# Mutating a minibinder against a nucleotidyltransferase

The target is a nucleotidyltransferase: MAKDDFFRKELVAELRRIELMMKRAETIEKKIYYFSAAYGITGRTLRYSFAEDYLLADFVLNTSYNGLMERFKRLRSGDATVELEPVHFERIQDGLRMLADAFESETSILAPLEQILTAMYATTGPGNYLREKGQLNL

The starting minibinder is: MSKKRGIDALEGAKKFAVRVDKADPKEAQELYEKLAKEIENGSDDPEEVKDLAYKKMEELFNYFSR

Structure prediction before any mutation:
Amino acid sequence: MAKDDFFRKELVAELRRIELMMKRAETIEKKIYYFSAAYGITGRTLRYSFAEDYLLADFVLNTSYNGLMERFKRLRSGDATVELEPVHFERIQDGLRMLADAFESETSILAPLEQILTAMYATTGPGNYLREKGQLNL
Amino acid sequence: MSKKRGIDALEGAKKFAVRVDKADPKEAQELYEKLAKEIENGSDDPEEVKDLAYKKMEELFNYFSR
């Protein structure tokens, strides 16, 4: 088995564990904390493999983590335009599952990453963010 | 990381700017080409290519996210 296959399989297993940990987390802060591990795992994988998909995944996951943290801080300070609702985390969690499946099957990771990033952006206000940002068909 | 792979990752960031942030496709392509040249003109060291590519992905994406 090639070294890249070994790291890819470990990445897949860890992403699936993180998705489950997020589902079990009782607080928004813990969900964001567990999500940060996904970014950490792709970063560690990049130390052993320079495949562009790992770099792209690491970038999107880090961007989404930073966005979630920024929004969490705004929510705590009373910003009424922030909506950190269960549905947003459910979409992120489903995106992580899809990402793991894509890495395992060696198919495109673009759709899972888009779902995660879009769900993060949907936390930015009381309006329908996905509709207002032109959710692909609108 | 080879320069080609770094540039391919940057193209992915461009695609997300267009699809998620509704960046103008022509403007996004022009910025991508400028930043890709910066990667091409940089170091060949794999770790330095990775770090530069990541930085250019941030630059591209943040330009349209603001």

All structures and effects on binding described here are computed predictions, not measurements.

## Asp8Lys, Val20Met, Lys22Met and Tyr54Phe

In the starting binder, Asp8 sits against the target's like-charged Glu52, Val20 touches target Leu117 and Tyr121, and Lys22 has no steady partner. Tyr54 rests on target Leu55 and Phe59 and hydrogen-bonds to Asn62.

With all four mutations, the mutant scores above the start and becomes the working design. Lys8 forms a salt bridge with Glu52, Met20 adds target Thr118, Met22 grazes the target, and Phe54 gives up the hydrogen bond but packs against target Asp58 and Asn62. Turning repulsion into attraction plausibly helps, though this mutant cannot apportion the credit.

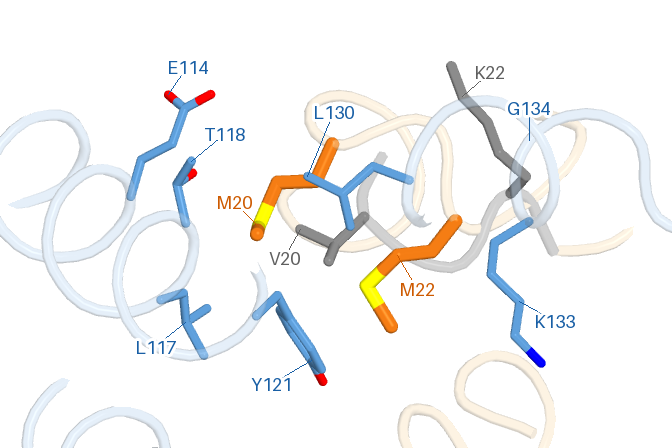
Val20Met and Lys22Met near target Leu117, Thr118, Tyr121 and Leu130, with old side chains gray, new ones orange and target residues blue. In every panel, a dashed line is a polar contact in that particular model; a bond that most other predictions lack is treated as absent in the text.

## Phe54Tyr

Phe54, on the binder's third helix, touches target Leu55, Asp58, Phe59 and Asn62. Restoring its hydroxyl is predicted to destabilize the complex. Tyr54 regains the hydrogen bond to Asn62 but loses Asp58, and the binder shifts, a movement that may cost more than the bond returns in this sequence.

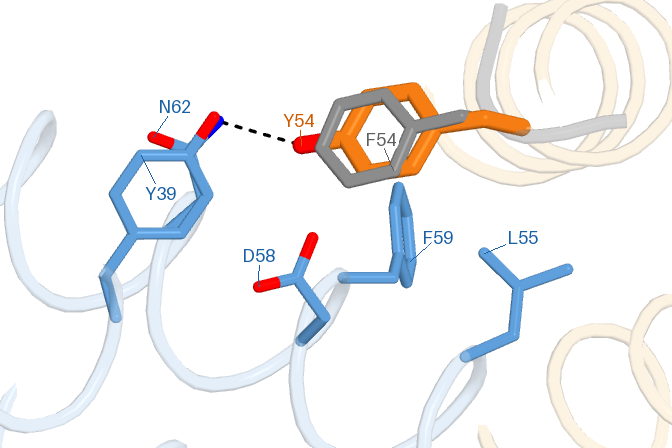
Phe54Tyr beside target Leu55, Asp58, Phe59 and Asn62.

## Met22Glu and Ala23Leu

Both positions lie in a binder loop, where Met22 brushes target Tyr121, Leu130 and Leu136 and Ala23 makes no lasting contact. The mutant scores far below the working design and cannot be placed reliably on the target. A charge near hydrophobic side chains could be responsible, as could extra bulk in the loop.

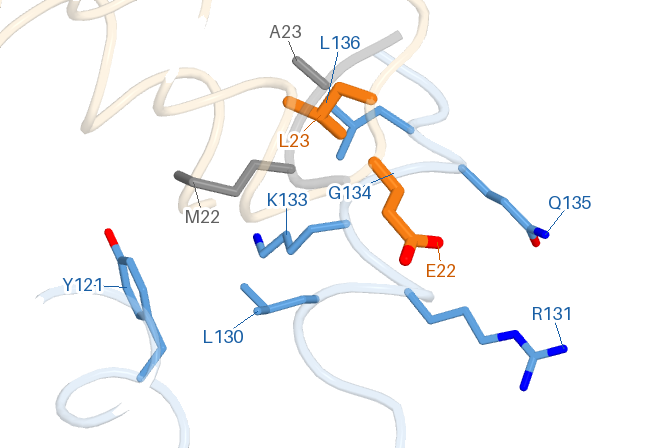
Met22Glu and Ala23Leu, overlaid on the working design's pose, near target Tyr121, Leu130 and Leu136.

## Lys8Asn

On the binder's first helix, a neutral amide replaces the lysine that pairs with target Glu52. The predicted result is a strongly destabilized complex, with no dependable binding arrangement. Like the original aspartate, asparagine is short and lacks a positive charge, which probably makes it a poor partner for glutamate.

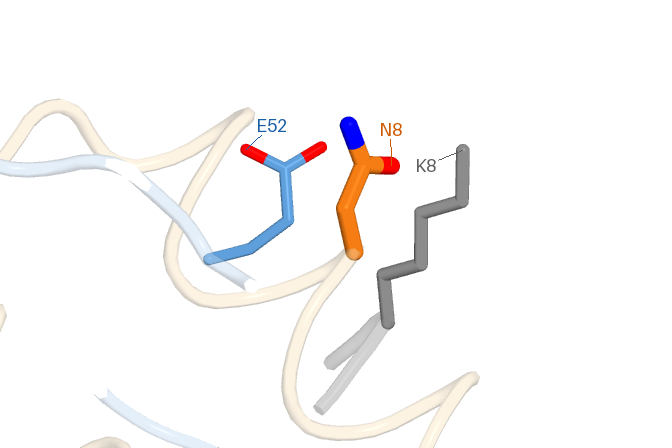
Lys8Asn opposite target Glu52.

## Phe54Glu and Phe61Ser

Two rings on the third helix change together: Phe54, which covers target Leu55 and Phe59 beside Asp58, and Phe61, which meets target Phe59 and Leu117. This mutant scores far below the working design, and its placement is uncertain. It likely suffers from lost hydrophobic surface, perhaps compounded by repulsion between the new glutamate and Asp58.

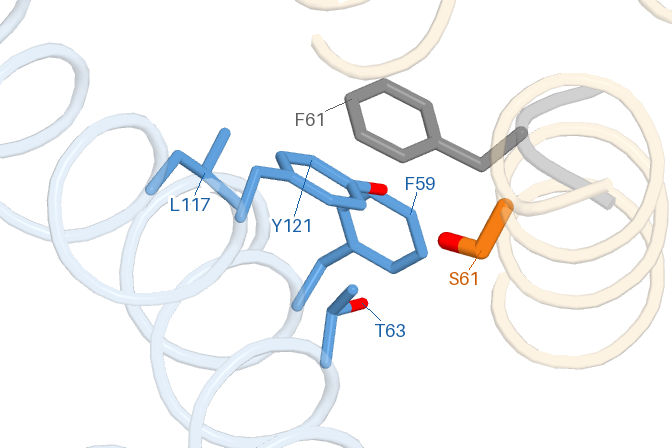
Phe61Ser, superimposed on the working design's pose, with target Phe59, Thr63, Leu117 and Tyr121.

## Met57Phe

The binder's Met57 nestles among target Leu55, Leu56 and Phe59. Phenylalanine here is predicted to destabilize the complex severely. The ring reaches the same residues, but the binder moves: its Met1 and Ala9 leave Leu55, while its Arg5 picks up target Phe50. Flexible methionine seems to fit a space that a rigid ring cannot occupy without displacing the binder.

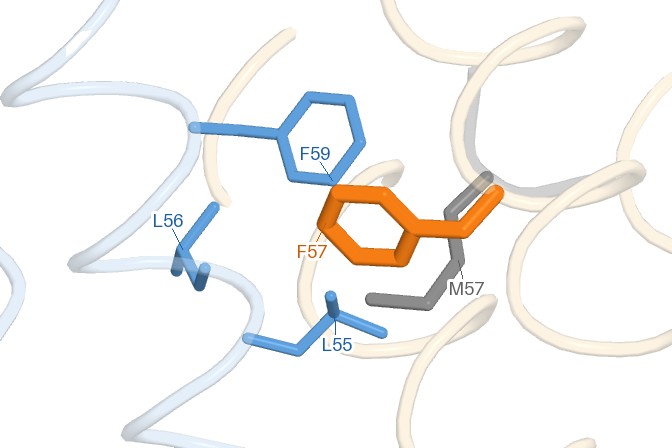
Met57Phe among target Leu55, Leu56 and Phe59, with the old binder laid onto the new pose.

## Ala9Gly

This mutation removes the first-helix methyl group that lies against target Glu52 and Leu55. Without it, the binder scores far below the working design, and no trustworthy pose emerges. Glycine both removes packing surface and tends to loosen helices, so either effect could be at work.

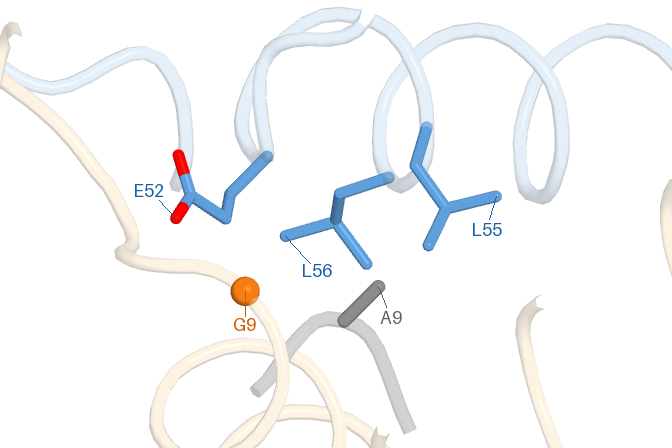
Ala9Gly next to target Glu52, Leu55 and Leu56.

## Ala13Leu

One helical turn along, the binder's Ala13 only skims target Leu56 and Phe59. The leucine mutant scores below the working design. Leu13 does settle against both residues, but binder Phe16 loses Leu56, and Met20 trades target Thr118 and Tyr121 for Glu114. The larger side chain apparently gains its contacts at its neighbors' expense.

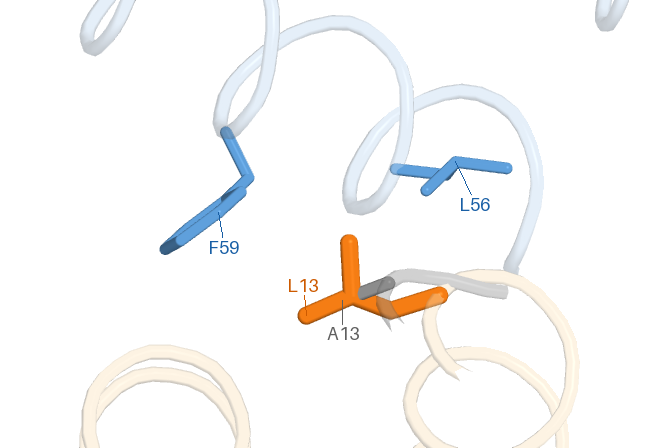
Ala13Leu facing target Leu56 and Phe59.

## Ser65Leu

Near the end of the third helix, Ser65 lightly touches target Tyr121 and Tyr129. With leucine in its place, the mutant scores about level with the working design and is not carried forward. Leu65 packs against both tyrosines, so the contacts alone do not explain the lack of gain.

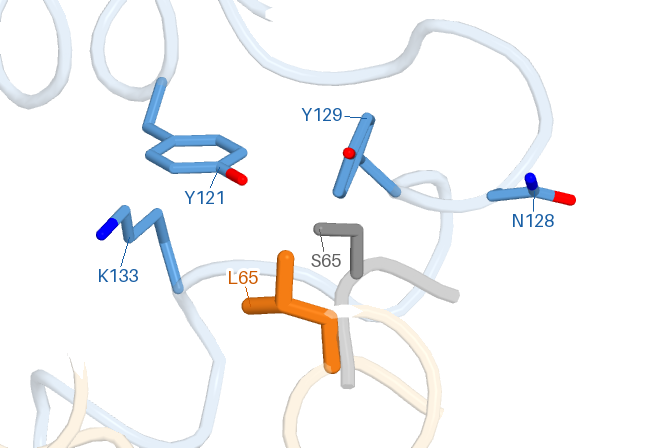
Ser65Leu near target Tyr121 and Tyr129.

## Phe54Met and Glu58Pro

The binder's Phe54 spans the target surface from Leu55 to Asn62, and its Glu58 leans on target Phe59. Together, these mutations are predicted to destabilize the complex. In a shifted pose, Met54 touches target Leu46 and Leu55 but not Phe59, while Pro58 keeps that contact. Losing the ring may matter, and proline may distort the helix.

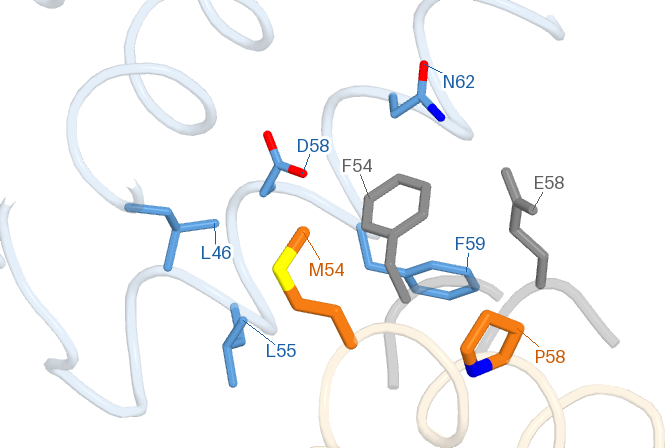
Phe54Met and Glu58Pro with target Leu46, Leu55 and Phe59.

## Asp21Arg

At the end of the first helix, Asp21 is just within reach of target Leu130, Lys133 and Gln135. Reversing its charge gives a mutant that scores below the working design. Arg21 finds no steady partner, possibly because a positive side chain is unwelcome near Lys133.

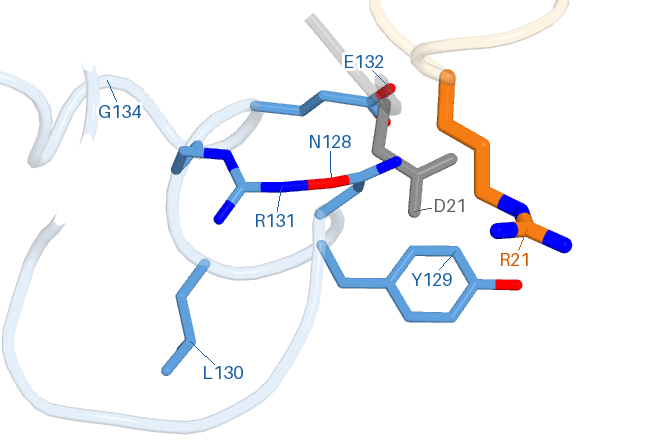
Asp21Arg near target Tyr129, Leu130, Arg131 and Glu132.

## Glu27Ile and Arg66Tyr

Neither Glu27, on the binder's second helix, nor its terminal Arg66 has a persistent target contact. The double mutant scores far below the working design. Ile27 stays clear of the target, Tyr66 grazes target Glu132, and binder Phe16 loses target Leu56. These small changes do not account for so large a drop.

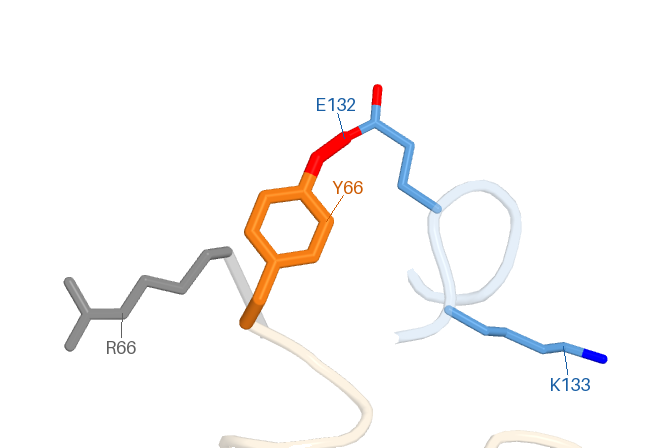
Arg66Tyr beside target Glu132 and Lys133.

## Glu58Asp

Here the binder's Glu58, which lies against target Phe59, keeps its charge and loses one methylene. The change is predicted to destabilize the complex greatly, leaving the binder's position unresolved. Glutamate's longer stem may be what packs against the ring, and aspartate is also less favorable in a helix.

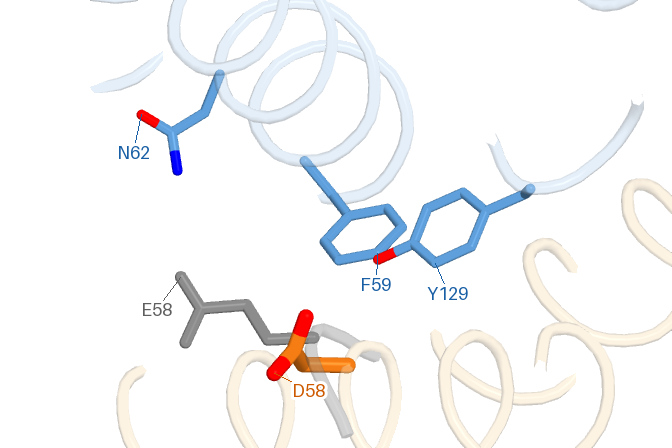
Glu58Asp with target Phe59, Asn62 and Tyr129.

## Phe54Arg

Arginine replaces the binder ring that contacts target Leu55, Asp58, Phe59 and Asn62. This mutant scores below the working design. Arg54 keeps Leu55 and forms a salt bridge with Asp58, but lets go of Phe59 and Asn62. The charge pair seems a poor exchange for aromatic packing.

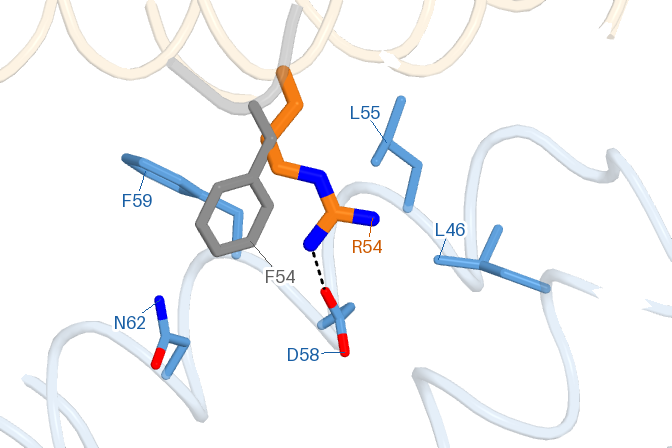
Phe54Arg beside target Leu55, Asp58 and Phe59.

## Arg5Tyr and Gly12Met

On the first helix, Arg5 makes a salt bridge with target Glu52, and Gly12 scarcely reaches target Leu56. Changing both is predicted to destabilize the complex. Tyr5 rests on target Phe50 and Met12 on Glu52 and Leu56, while binder Pro46 and Phe16 lose Phe50 and Leu56, respectively. The missing salt bridge and the displaced packing are both plausible causes.

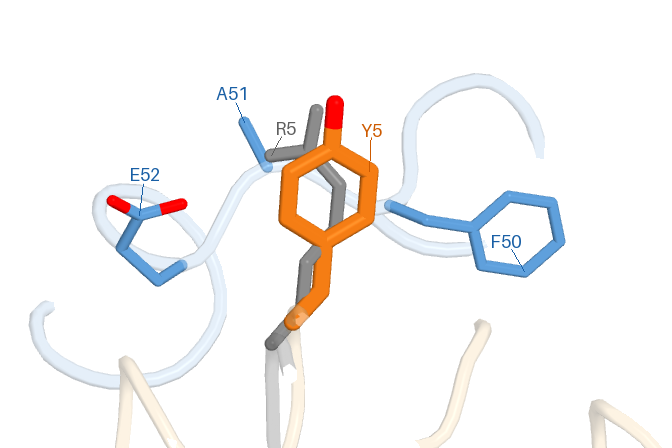
Arg5Tyr near target Phe50, Ala51 and Glu52.

## Met20Val and Phe54Tyr

Two binder positions return to their starting residues. Met20 touches target Leu117, Thr118 and Tyr121, while Phe54 covers the patch around target Phe59. The pair is predicted to stabilize the complex, and this mutant becomes the working design.

Val20 packs against Tyr121 and makes a backbone hydrogen bond to target Tyr129. Tyr54 again bonds to target Asn62, and binder Phe61 gains target Thr63. Because Phe54Tyr alone scores lower with Met20 present, valine is the favored partner for Tyr54, perhaps because its compact shape lets the binder seat differently.

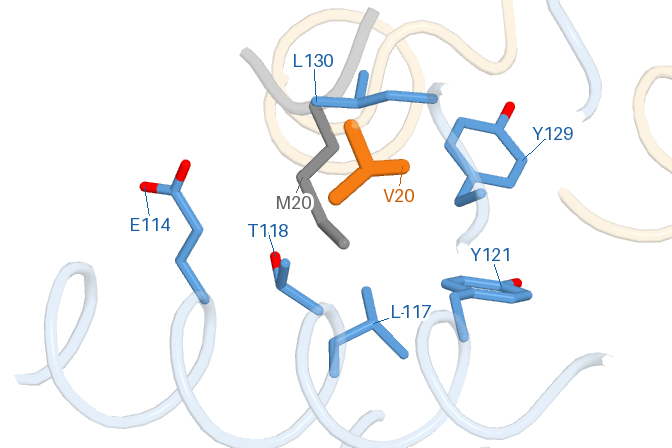
Met20Val among target Leu117, Thr118, Tyr121 and Tyr129.

## Ala9Glu, Asp21Glu, Ala53Gly and Met57Trp

The binder's Ala9, Met57 and, faintly, Ala53 all meet target Leu55, with Met57 also touching Leu56 and Phe59. Binder Asp21 now contacts target Tyr129 and Lys133. The combined mutant scores far below the working design and yields no credible pose. A charge beside Leu55 and an oversized ring at position 57 are reasonable suspects, but neither is tested alone.

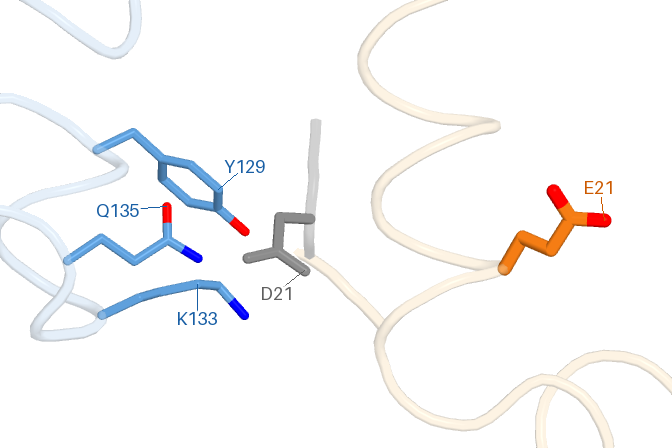
Asp21Glu, overlaid on the working design's pose, near target Tyr129, Lys133 and Gln135.

## Phe61Leu

The binder's Phe61 bridges target Phe59, Thr63 and Leu117. Swapping it for leucine is predicted to destabilize the complex sharply. Leu61 retains only Phe59, suggesting that hydrophobicity is not enough and that this position needs the breadth of a ring.

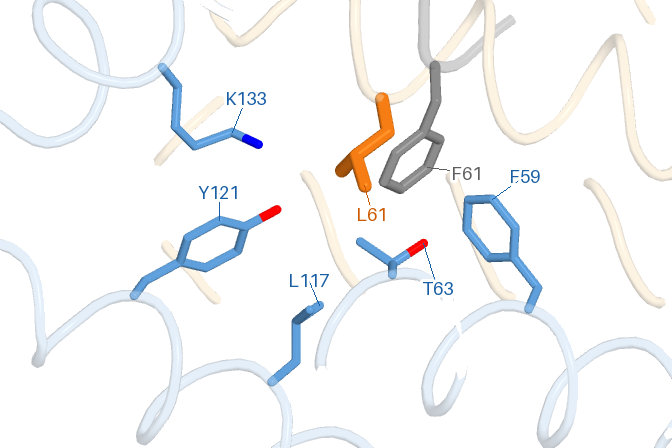
Phe61Leu with target Phe59, Thr63 and Leu117.

## Asp21Leu

The binder's Asp21 lies against target Lys133 and has a backbone hydrogen bond to Tyr129. The leucine mutant scores above the working design and replaces it. Leu21 exchanges those contacts for packing against target Tyr121, which binder Phe61 now reaches too. A nonpolar side chain probably helps by extending the hydrophobic cluster around that tyrosine.

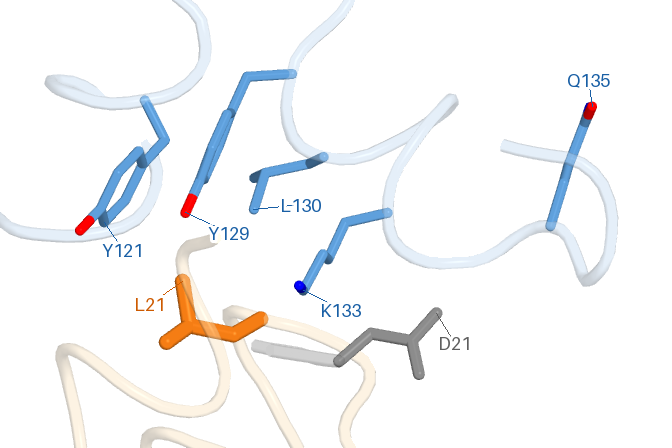
Asp21Leu near target Tyr121, Tyr129 and Lys133.

## The final design

The best design of the series is: MSKKRGIKALEGAKKFAVRVLMADPKEAQELYEKLAKEIENGSDDPEEVKDLAYKKMEELFNYFSR

It differs from the start by Asp8Lys, Asp21Leu and Lys22Met, scores far above it, and has a confidently predicted interface.

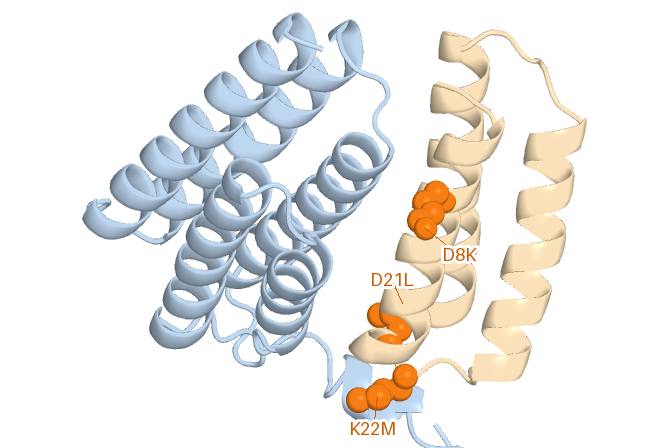
The final complex, with the target pale blue, the binder pale orange and side chains that differ from the start as orange spheres.

## What this target wants from a binder

The predictions favor closely fitted hydrophobic packing from two binder helices. On the third, they favor an aromatic residue at 54, flexible methionine at 57, glutamate at 58 and phenylalanine at 61, all gathered around target Phe59. On the first, alanine suits positions 9 and 13, while compact Val20 and nonpolar Leu21 cover target Tyr121. Positions 20 and 54 are best judged together, with valine and tyrosine the preferred pair among those tried. Binder Phe16, never varied, spans target Leu56, Val60 and the helix from Leu110 to Leu117.

Around this core, the predictions favor positive binder residues facing the target's acids: Arg5 and Lys8 at Glu52, and Arg19 at Glu114. In the final model, the arginines form the salt bridges and Lys8 simply packs against Glu52.

They disfavor extra bulk at binder positions 13 and 57, shorter side chains at 8, 9, 58 and 61, and arginine at 21 or 54. A new contact tends not to pay when it displaces packing that is already there.